# Substitutions in a helical minibinder against a DUF3143 domain-containing protein

The surface covered by the binder consisted of short helices and neighbouring loops, where exposed tyrosine, leucine and proline side chains lay beside charged groups. It belonged to a DUF3143 domain-containing protein from flowering plants (Mesangiospermae).

Target sequence: MSMALSSSLRALALVSPALPSARPSGAAAPASRARGRPRRGSGVVALAAALPSDSQWLERLPEKKKPLYTHSLPCIEAWLRSLGFTQSREDPALWVAEMPLWHARLSLDVTDLHIRYLKSGPGNLEKDVERRFSYALSREDIENAILGGP

Starting binder, 65 residues: MFSFFSSEREKDIELLEIHYTMMSHLIPDMKDFYKNGNDEKFKYYSRLFLSIFREYIYIYKKLAQ

The predicted pose of the binder on its target:
Amino acid sequence: MSMALSSSLRALALVSPALPSARPSGAAAPASRARGRPRRGSGVVALAAALPSDSQWLERLPEKKKPLYTHSLPCIEAWLRSLGFTQSREDPALWVAEMPLWHARLSLDVTDLHIRYLKSGPGNLEKDVERRFSYALSREDIENAILGGP
Amino acid sequence: MFSFFSSEREKDIELLEIHYTMMSHLIPDMKDFYKNGNDEKFKYYSRLFLSIFREYIYIYKKLAQ
């Protein structure tokens, strides 16, 4: 068993779930350089800090051969926008693209990435075409599969 | 045959790592949205975190048997 897998399994089994314990104030402290976390409703949160732009998130993208699950969600969101997807306002997990050769709805599901190419779009589809991609696939592989269309 | 045929246990261990990694990335993002008062993104990221947590706990309990 590789040292990386052993360490991850031991941390998951032993920590018994520091992250799943939902301690937002302290759960990420070991991985974060954050100083004190402002308490909600304490007044310190009134000082808004600038959030990174899409271009800054795109600069932070892991190498394209890395599995998608290693990407932070804002990176994935910026990446999807860069591919021509628009995030739904009603359902933030839902993304829509109307490309010249196909139209699709993409959902960032818990277990995988789901895309549905629409019969109503271009490309003369007889029915909607659905595909699912494991988050263990590289960003490059998922991108090539998505942009290749139905 | 050794790496070709993954056991159910090995697949579950990989899924634990995937979910743990996804949750670990969500925590700093949730902290940032909380500090900046972005309630809509905080709400969405938190709901996603909890959904992944449920899957993580399910797989964790399965492996602990």

In the binder's first helix, I18, T21 and M22 gathered around target Y69, while H25, L26 and D29 followed target T70 to P74. In its second helix, K41, Y44 and Y45 faced a patch formed by target L73, P74, E77, P92 and A93. All structures, and all gains, losses and neutral effects, were computed rather than measured. Below, residues belong to the binder unless marked as the target's.

Trial 1. L16→H, I18→V and Y60→F made a far poorer predicted binder than the starting design. Only I18 had held a steady contact, against target Y69, and the shorter valine may have covered that ring less well. The variant could not be placed reliably, so the cause remained uncertain.

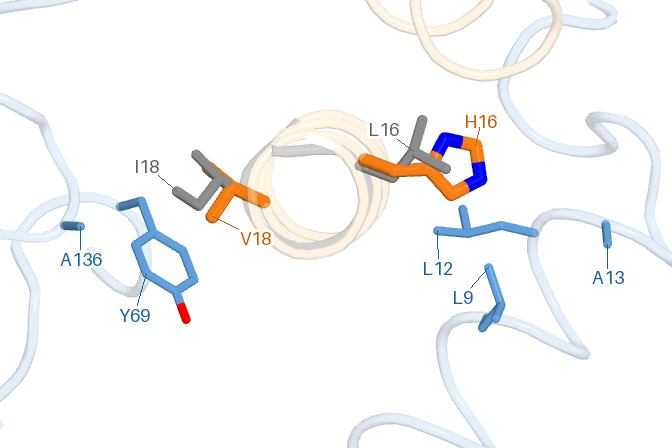
I18→V and L16→H near target L9, L12, Y69 and A136, with old side chains gray, new ones orange and target residues blue. These views use one predicted model apiece and draw its polar contacts as dashes; the text counts only contacts that most of the models share.

Trial 2. F4→P, K35→Q and S51→K improved predicted binding and were carried forward. In the second helix, S51 had only grazed target V110, whereas lysine lay against it and formed a salt bridge with target D109. A long, positively charged side chain plausibly suited this partly nonpolar, partly acidic loop. Positions 4 and 35 made no steady contact, but the pose shifted and their contribution could not be excluded.

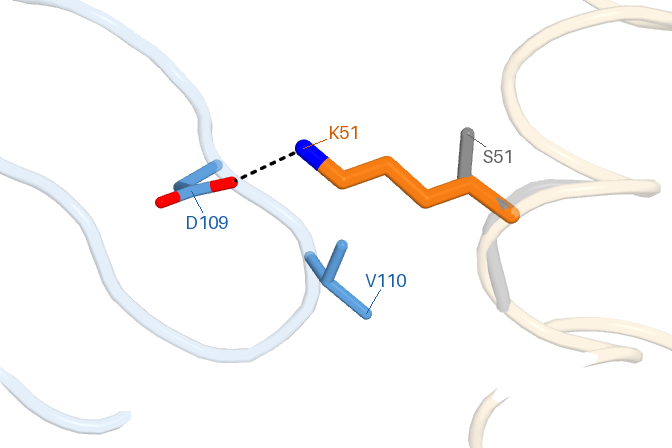
S51→K beside target D109 and V110.

Trial 3. L26→H, N38→W and Y44→F ranked far worse than the best design so far. The more polar histidine nearly lost leucine's contact with target L73, while F44 kept the tyrosine's partners. In the binder's loop, W38 settled against target A50, L51 and P52, but F33 and N36 left target L51 and Y45 no longer rested on target E77. The new loop contacts may have come at the expense of existing ones.

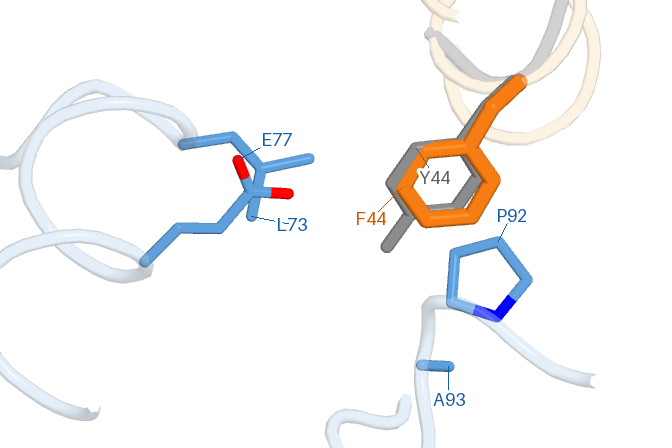
Y44→F among target L73, E77, P92 and A93.

Trial 4. D29→I, Y44→L and I52→M were predicted to be strongly deleterious. The binder adopted a different pose: position 29 moved from target P74 to R131, and position 52 from target V110 to L137. L44 left the patch around target L73 and only brushed target N144 and A145, suggesting that the original fit had been disrupted.

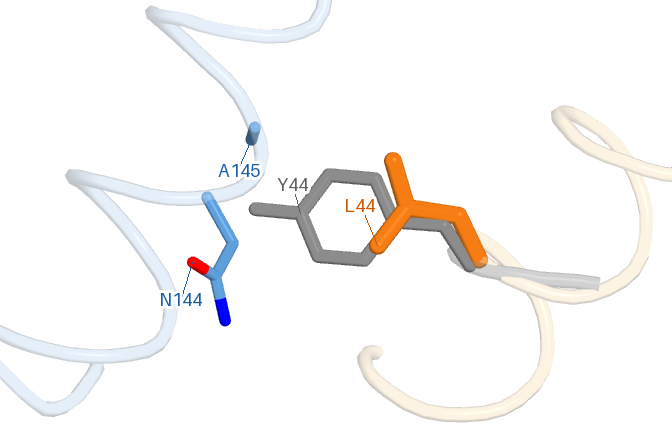
Y44→L with target N144 and A145.

Trial 5. Y44→D, Y45→D and I52→R reduced predicted binding. D44 retained only target P92, and D45 scarcely reached target L73. Short acidic side chains probably covered this patch poorly and sat unfavorably near target E77. R52 gained a hydrogen bond to the backbone of target V110, and the first helix made new contacts, without rescuing the combination.

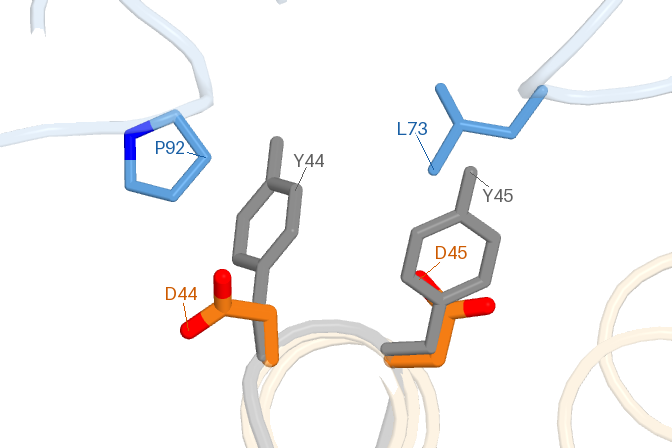
Y44→D and Y45→D beside target L73 and P92.

Trial 6. With M22→E, S24→N and F33→I, the design was expected to be a much weaker binder. M22 had rested on target Y69 and Y135 and F33 on target L51, while S24 had no steady partner. A charge against the aromatic rings may have been costly, although no dependable pose emerged to show it.

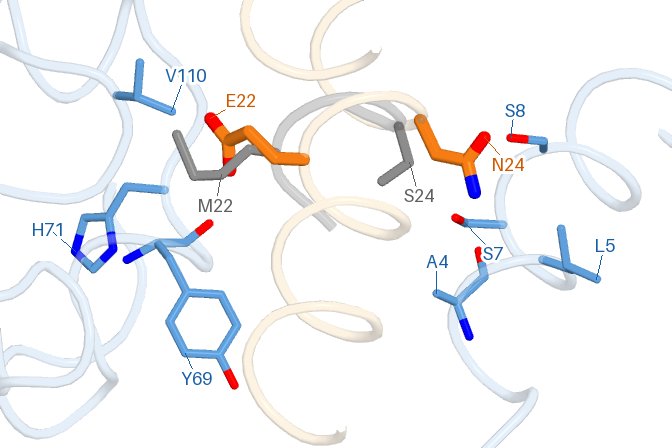
M22→E and S24→N on the earlier pose, near target L5, S8, Y69 and H71.

Trial 7. Y20→H, H25→D and E55→K greatly reduced predicted binding. Y20 had contacted target L5, H25 had hydrogen-bonded to the backbone of target T70, and E55 had lain against target V110. The set altered charge on both helices, and the resulting placement was too uncertain to separate the effects.

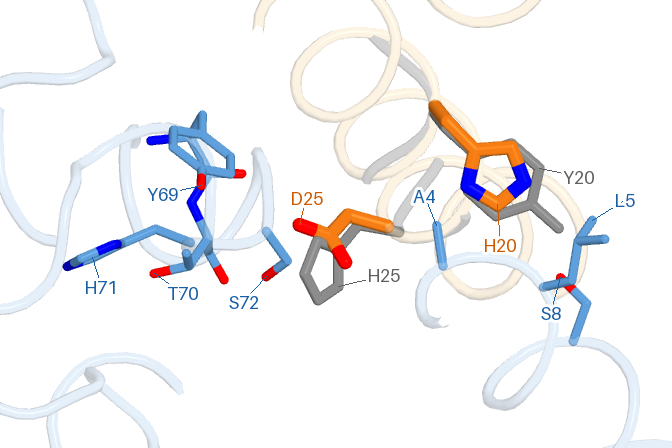
H25→D and Y20→H on the earlier pose, near target L5, T70 and S72.

Trial 8. Y20→F, D29→R and Y45→W ranked far worse. D29 had touched target P74, and Y45 had covered target L73 and P74 while hydrogen-bonding to target E77. Bulkier residues may have crowded this area, and tryptophan lacked the bonding hydroxyl, but the new contacts could not be established.

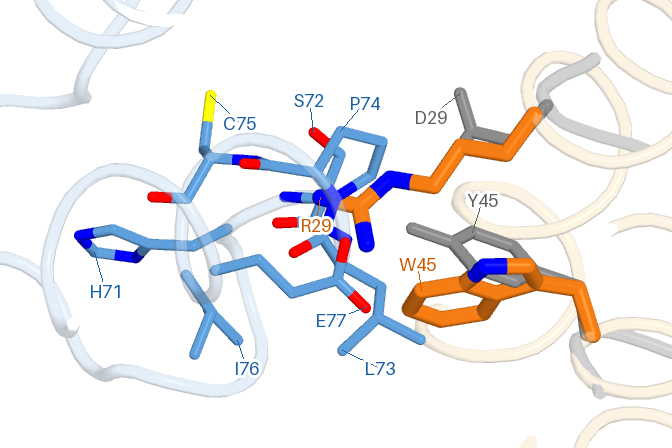
D29→R and Y45→W on the earlier pose, near target L73, P74 and E77.

Trial 9. D32→N, N38→D and I52→F gave a far poorer predicted binder. Positions 32 and 38 lost their marginal contact with target L51, and F52 stayed against target V110. The pose shifted, and Y45 ceased to lie against target E77. These modest changes did not readily explain so large a decline.

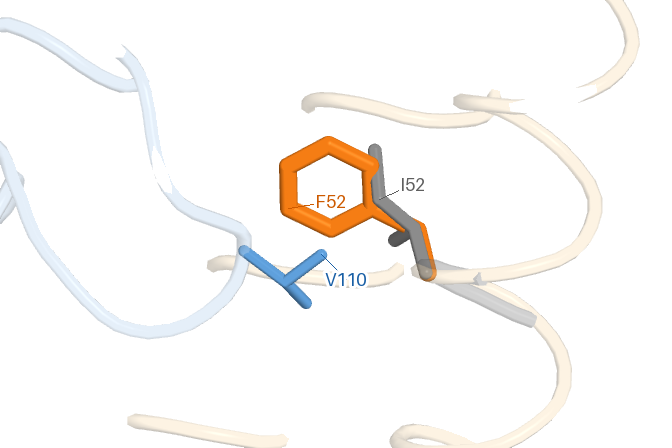
I52→F beside target V110.

Trial 10. Q35→E, Y45→H and E55→Y were predicted to be deleterious. H45 still met target L73 and P74 but lost the hydrogen bond to target E77, perhaps because its reach was shorter. Y55 added contact with target T111, whereas L26, Y44 and I52 lost target L73, A93 and V110, respectively. Position 35 remained without a partner.

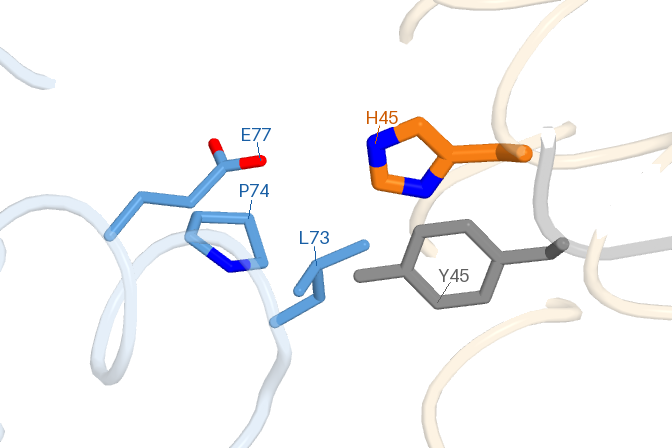
Y45→H with target L73, P74 and E77.

Trial 11. L26→Q, Y44→W and K51→R sharply reduced predicted binding. W44 kept the tyrosine's contacts and added a hydrogen bond to target E77, and R51 preserved the salt bridge with target D109. The evident loss was at Q26, which hardly reached target L73. As in trial 3, this suggested a preference for a nonpolar residue there.

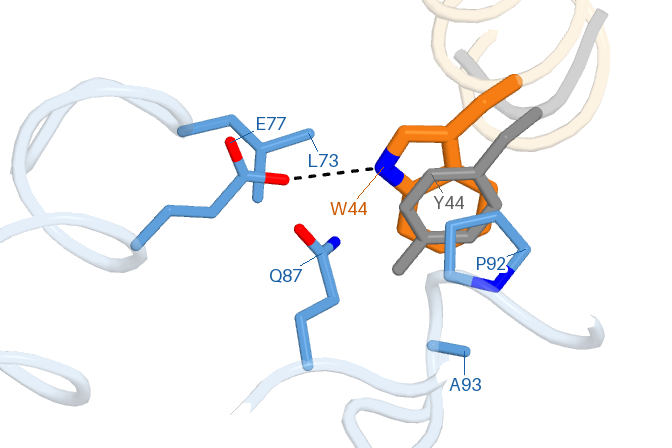
Y44→W among target L73, E77, Q87, P92 and A93.

Trial 12. S7→K, H19→L and I52→K gave a better predicted binder, which became the best design so far. K52 stayed against target V110 and added a hydrogen bond to its backbone, a pairing suited to lysine's nonpolar stem and polar tip. K7 had no steady partner, and L19, like the histidine, only skimmed target V110 and T111. In the shifted pose, L15 met target T111, E17 hydrogen-bonded to target Y69 and I18 reached target Y135, so the benefit may have been spread across both helices.

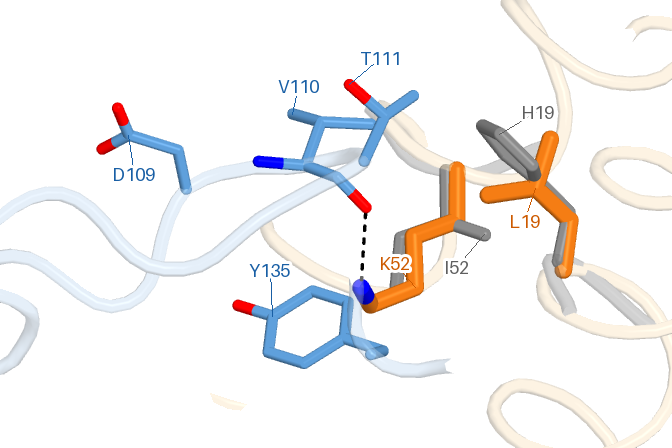
I52→K and H19→L near target D109, V110, T111 and Y135.

Trial 13. L15→F, L26→G and K31→E ranked worse than the trial 12 design. F15 kept the contact with target T111, and position 31 remained unengaged. Glycine removed the side chain that had covered target L73, which Y44 also lost. Exposure of that leucine, or glycine's tendency to loosen helices, could have accounted for the decline.

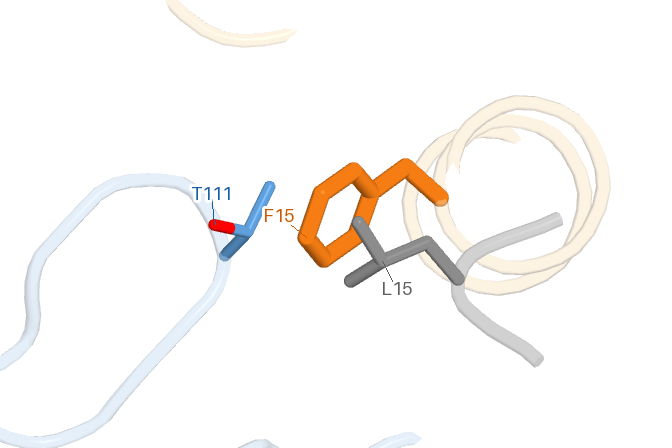
L15→F beside target T111.

Trial 14. E17→H, Y20→G and M22→Q left predicted binding essentially unchanged and were not retained. H17 preserved the hydrogen bond to target Y69 and also lay against it, while Y20 had no steady contact to lose. Q22 kept target Y69 and Y135, suggesting that an uncharged, flexible side chain of similar length could stand in for methionine.

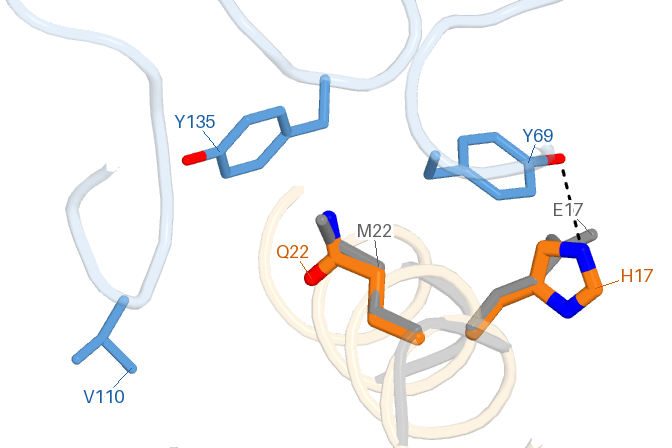
M22→Q and E17→H near target Y69, V110 and Y135.

Trial 15. I13→P, M22→V and K41→R were predicted to be highly deleterious. No reliable complex was obtained. Proline may have distorted the first helix even though I13 lacked a steady contact, and valine may have fallen short of target Y69 and Y135. Arginine conserved the charge of K41, which had paired with target E77 close to the like-charged target R81.

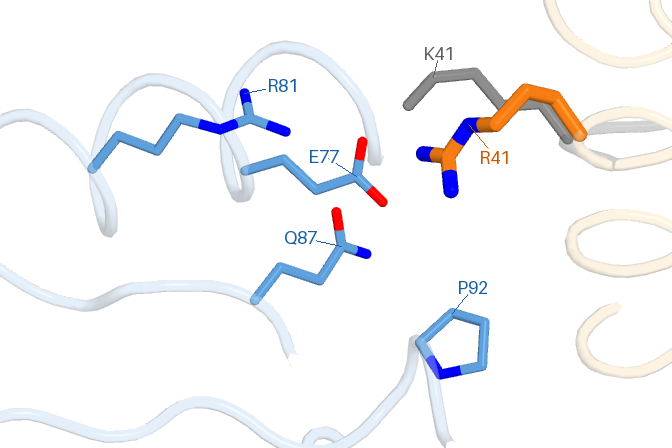
K41→R on the earlier pose, near target E77, R81, Q87 and P92.

Trial 16. H25→L, Q35→K and F49→Y were predicted to be about neutral and were not kept. L25 exchanged the backbone hydrogen bond for close contact along target T70, H71 and S72, and Y49 lightly touched target S16 and L19. Any gain may have been offset as N36 left target L51 and K41 lost its salt bridge with target E77.

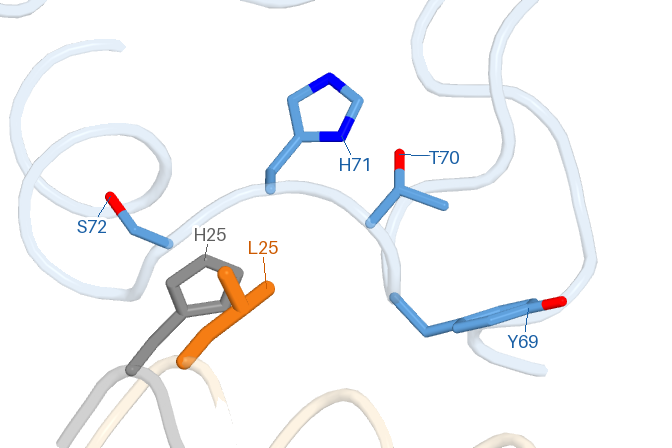
H25→L along target Y69, T70, H71 and S72.

Trial 17. E14→A, K41→E and K52→G were expected to yield a much weaker binder. Charge reversal at position 41 removed the salt bridge with target E77 and probably introduced repulsion. G52 lost the hydrogen bond and most contact with target V110, and A14 lost a faint contact with target S134 and A136. Gains elsewhere, including a restored salt bridge between K51 and target D109, did not compensate.

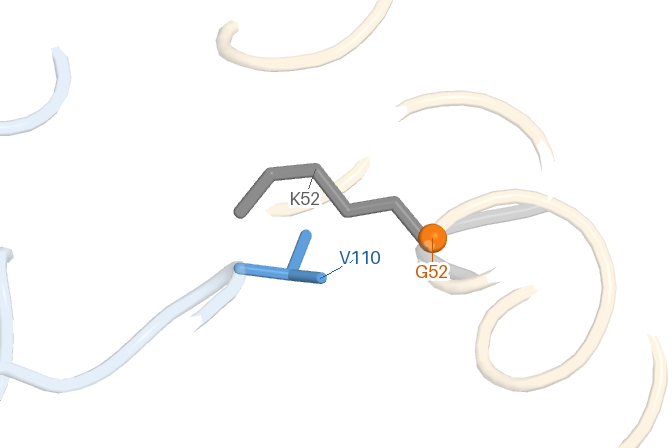
K52→G beside target V110.

Trial 18. R9→H, L16→A and Y44→L made a poorer predicted binder. Positions 9 and 16 had no steady contact before or after, which pointed tentatively to position 44. Leucine reached target P92 but not target L73 or A93, consistent with a need for a broad ring to span the patch. E17 also lost its hydrogen bond to target Y69.

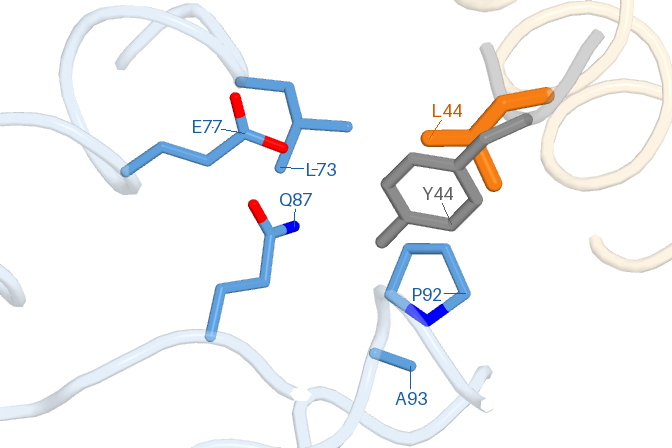
Y44→L among target L73, E77, Q87, P92 and A93.

Trial 19. Y20→V, M22→F and H25→L ranked far worse. The binder had no trustworthy placement. Because L25 and the loss of Y20 had each appeared in neutral variants, F22 was the likeliest cause: its rigid ring may not have fitted against target Y69 and Y135. A combined effect remained possible.

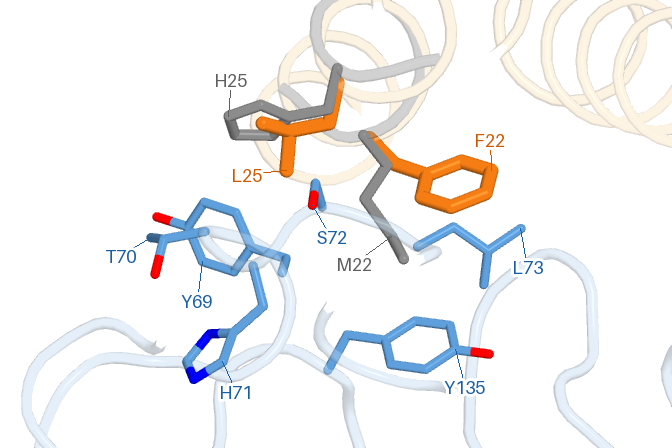
M22→F and H25→L on the earlier pose, near target Y69, T70, S72 and Y135.

The best design overall came from trial 12. It carried F4→P, S7→K, H19→L, K35→Q, S51→K and I52→K, ranked better than the starting design and had a confidently predicted interface.

Final sequence: MFSPFSKEREKDIELLEILYTMMSHLIPDMKDFYQNGNDEKFKYYSRLFLKKFREYIYIYKKLAQ

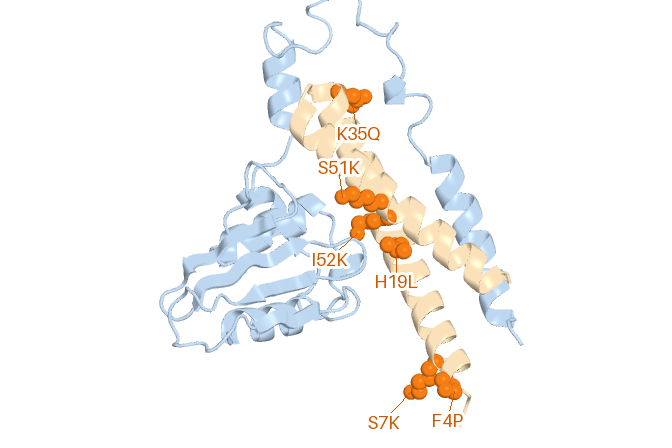
The final complex, with the target pale blue, the binder pale orange and side chains differing from the start as orange spheres.

Because substitutions were tested in groups, the preferences at single positions were inferences. The predictions favored nonpolar and aromatic cover around target L73: leucine at 26, tyrosine at 44 extending to target P92 and A93, and tyrosine at 45 hydrogen-bonding to target E77, with K41 supplying a complementary charge. At target Y69 and Y135, they favored isoleucine at 18 and a flexible, uncharged residue at 22, either methionine or glutamine. Position 25 accepted histidine or leucine. At the loop around target V110, they favored lysines at 51 and 52, long enough to lie against the valine and reach polar groups nearby.

The predictions disfavored combinations containing polar residues or glycine at 26, nonaromatic residues at 44, replacements for Y45, or glutamate, valine or phenylalanine at 22. Sets with acidic residues facing target E77, proline at 13 or glycine at 52 also fared poorly. Added contacts elsewhere did not improve predicted binding when cover of target L73 was lost.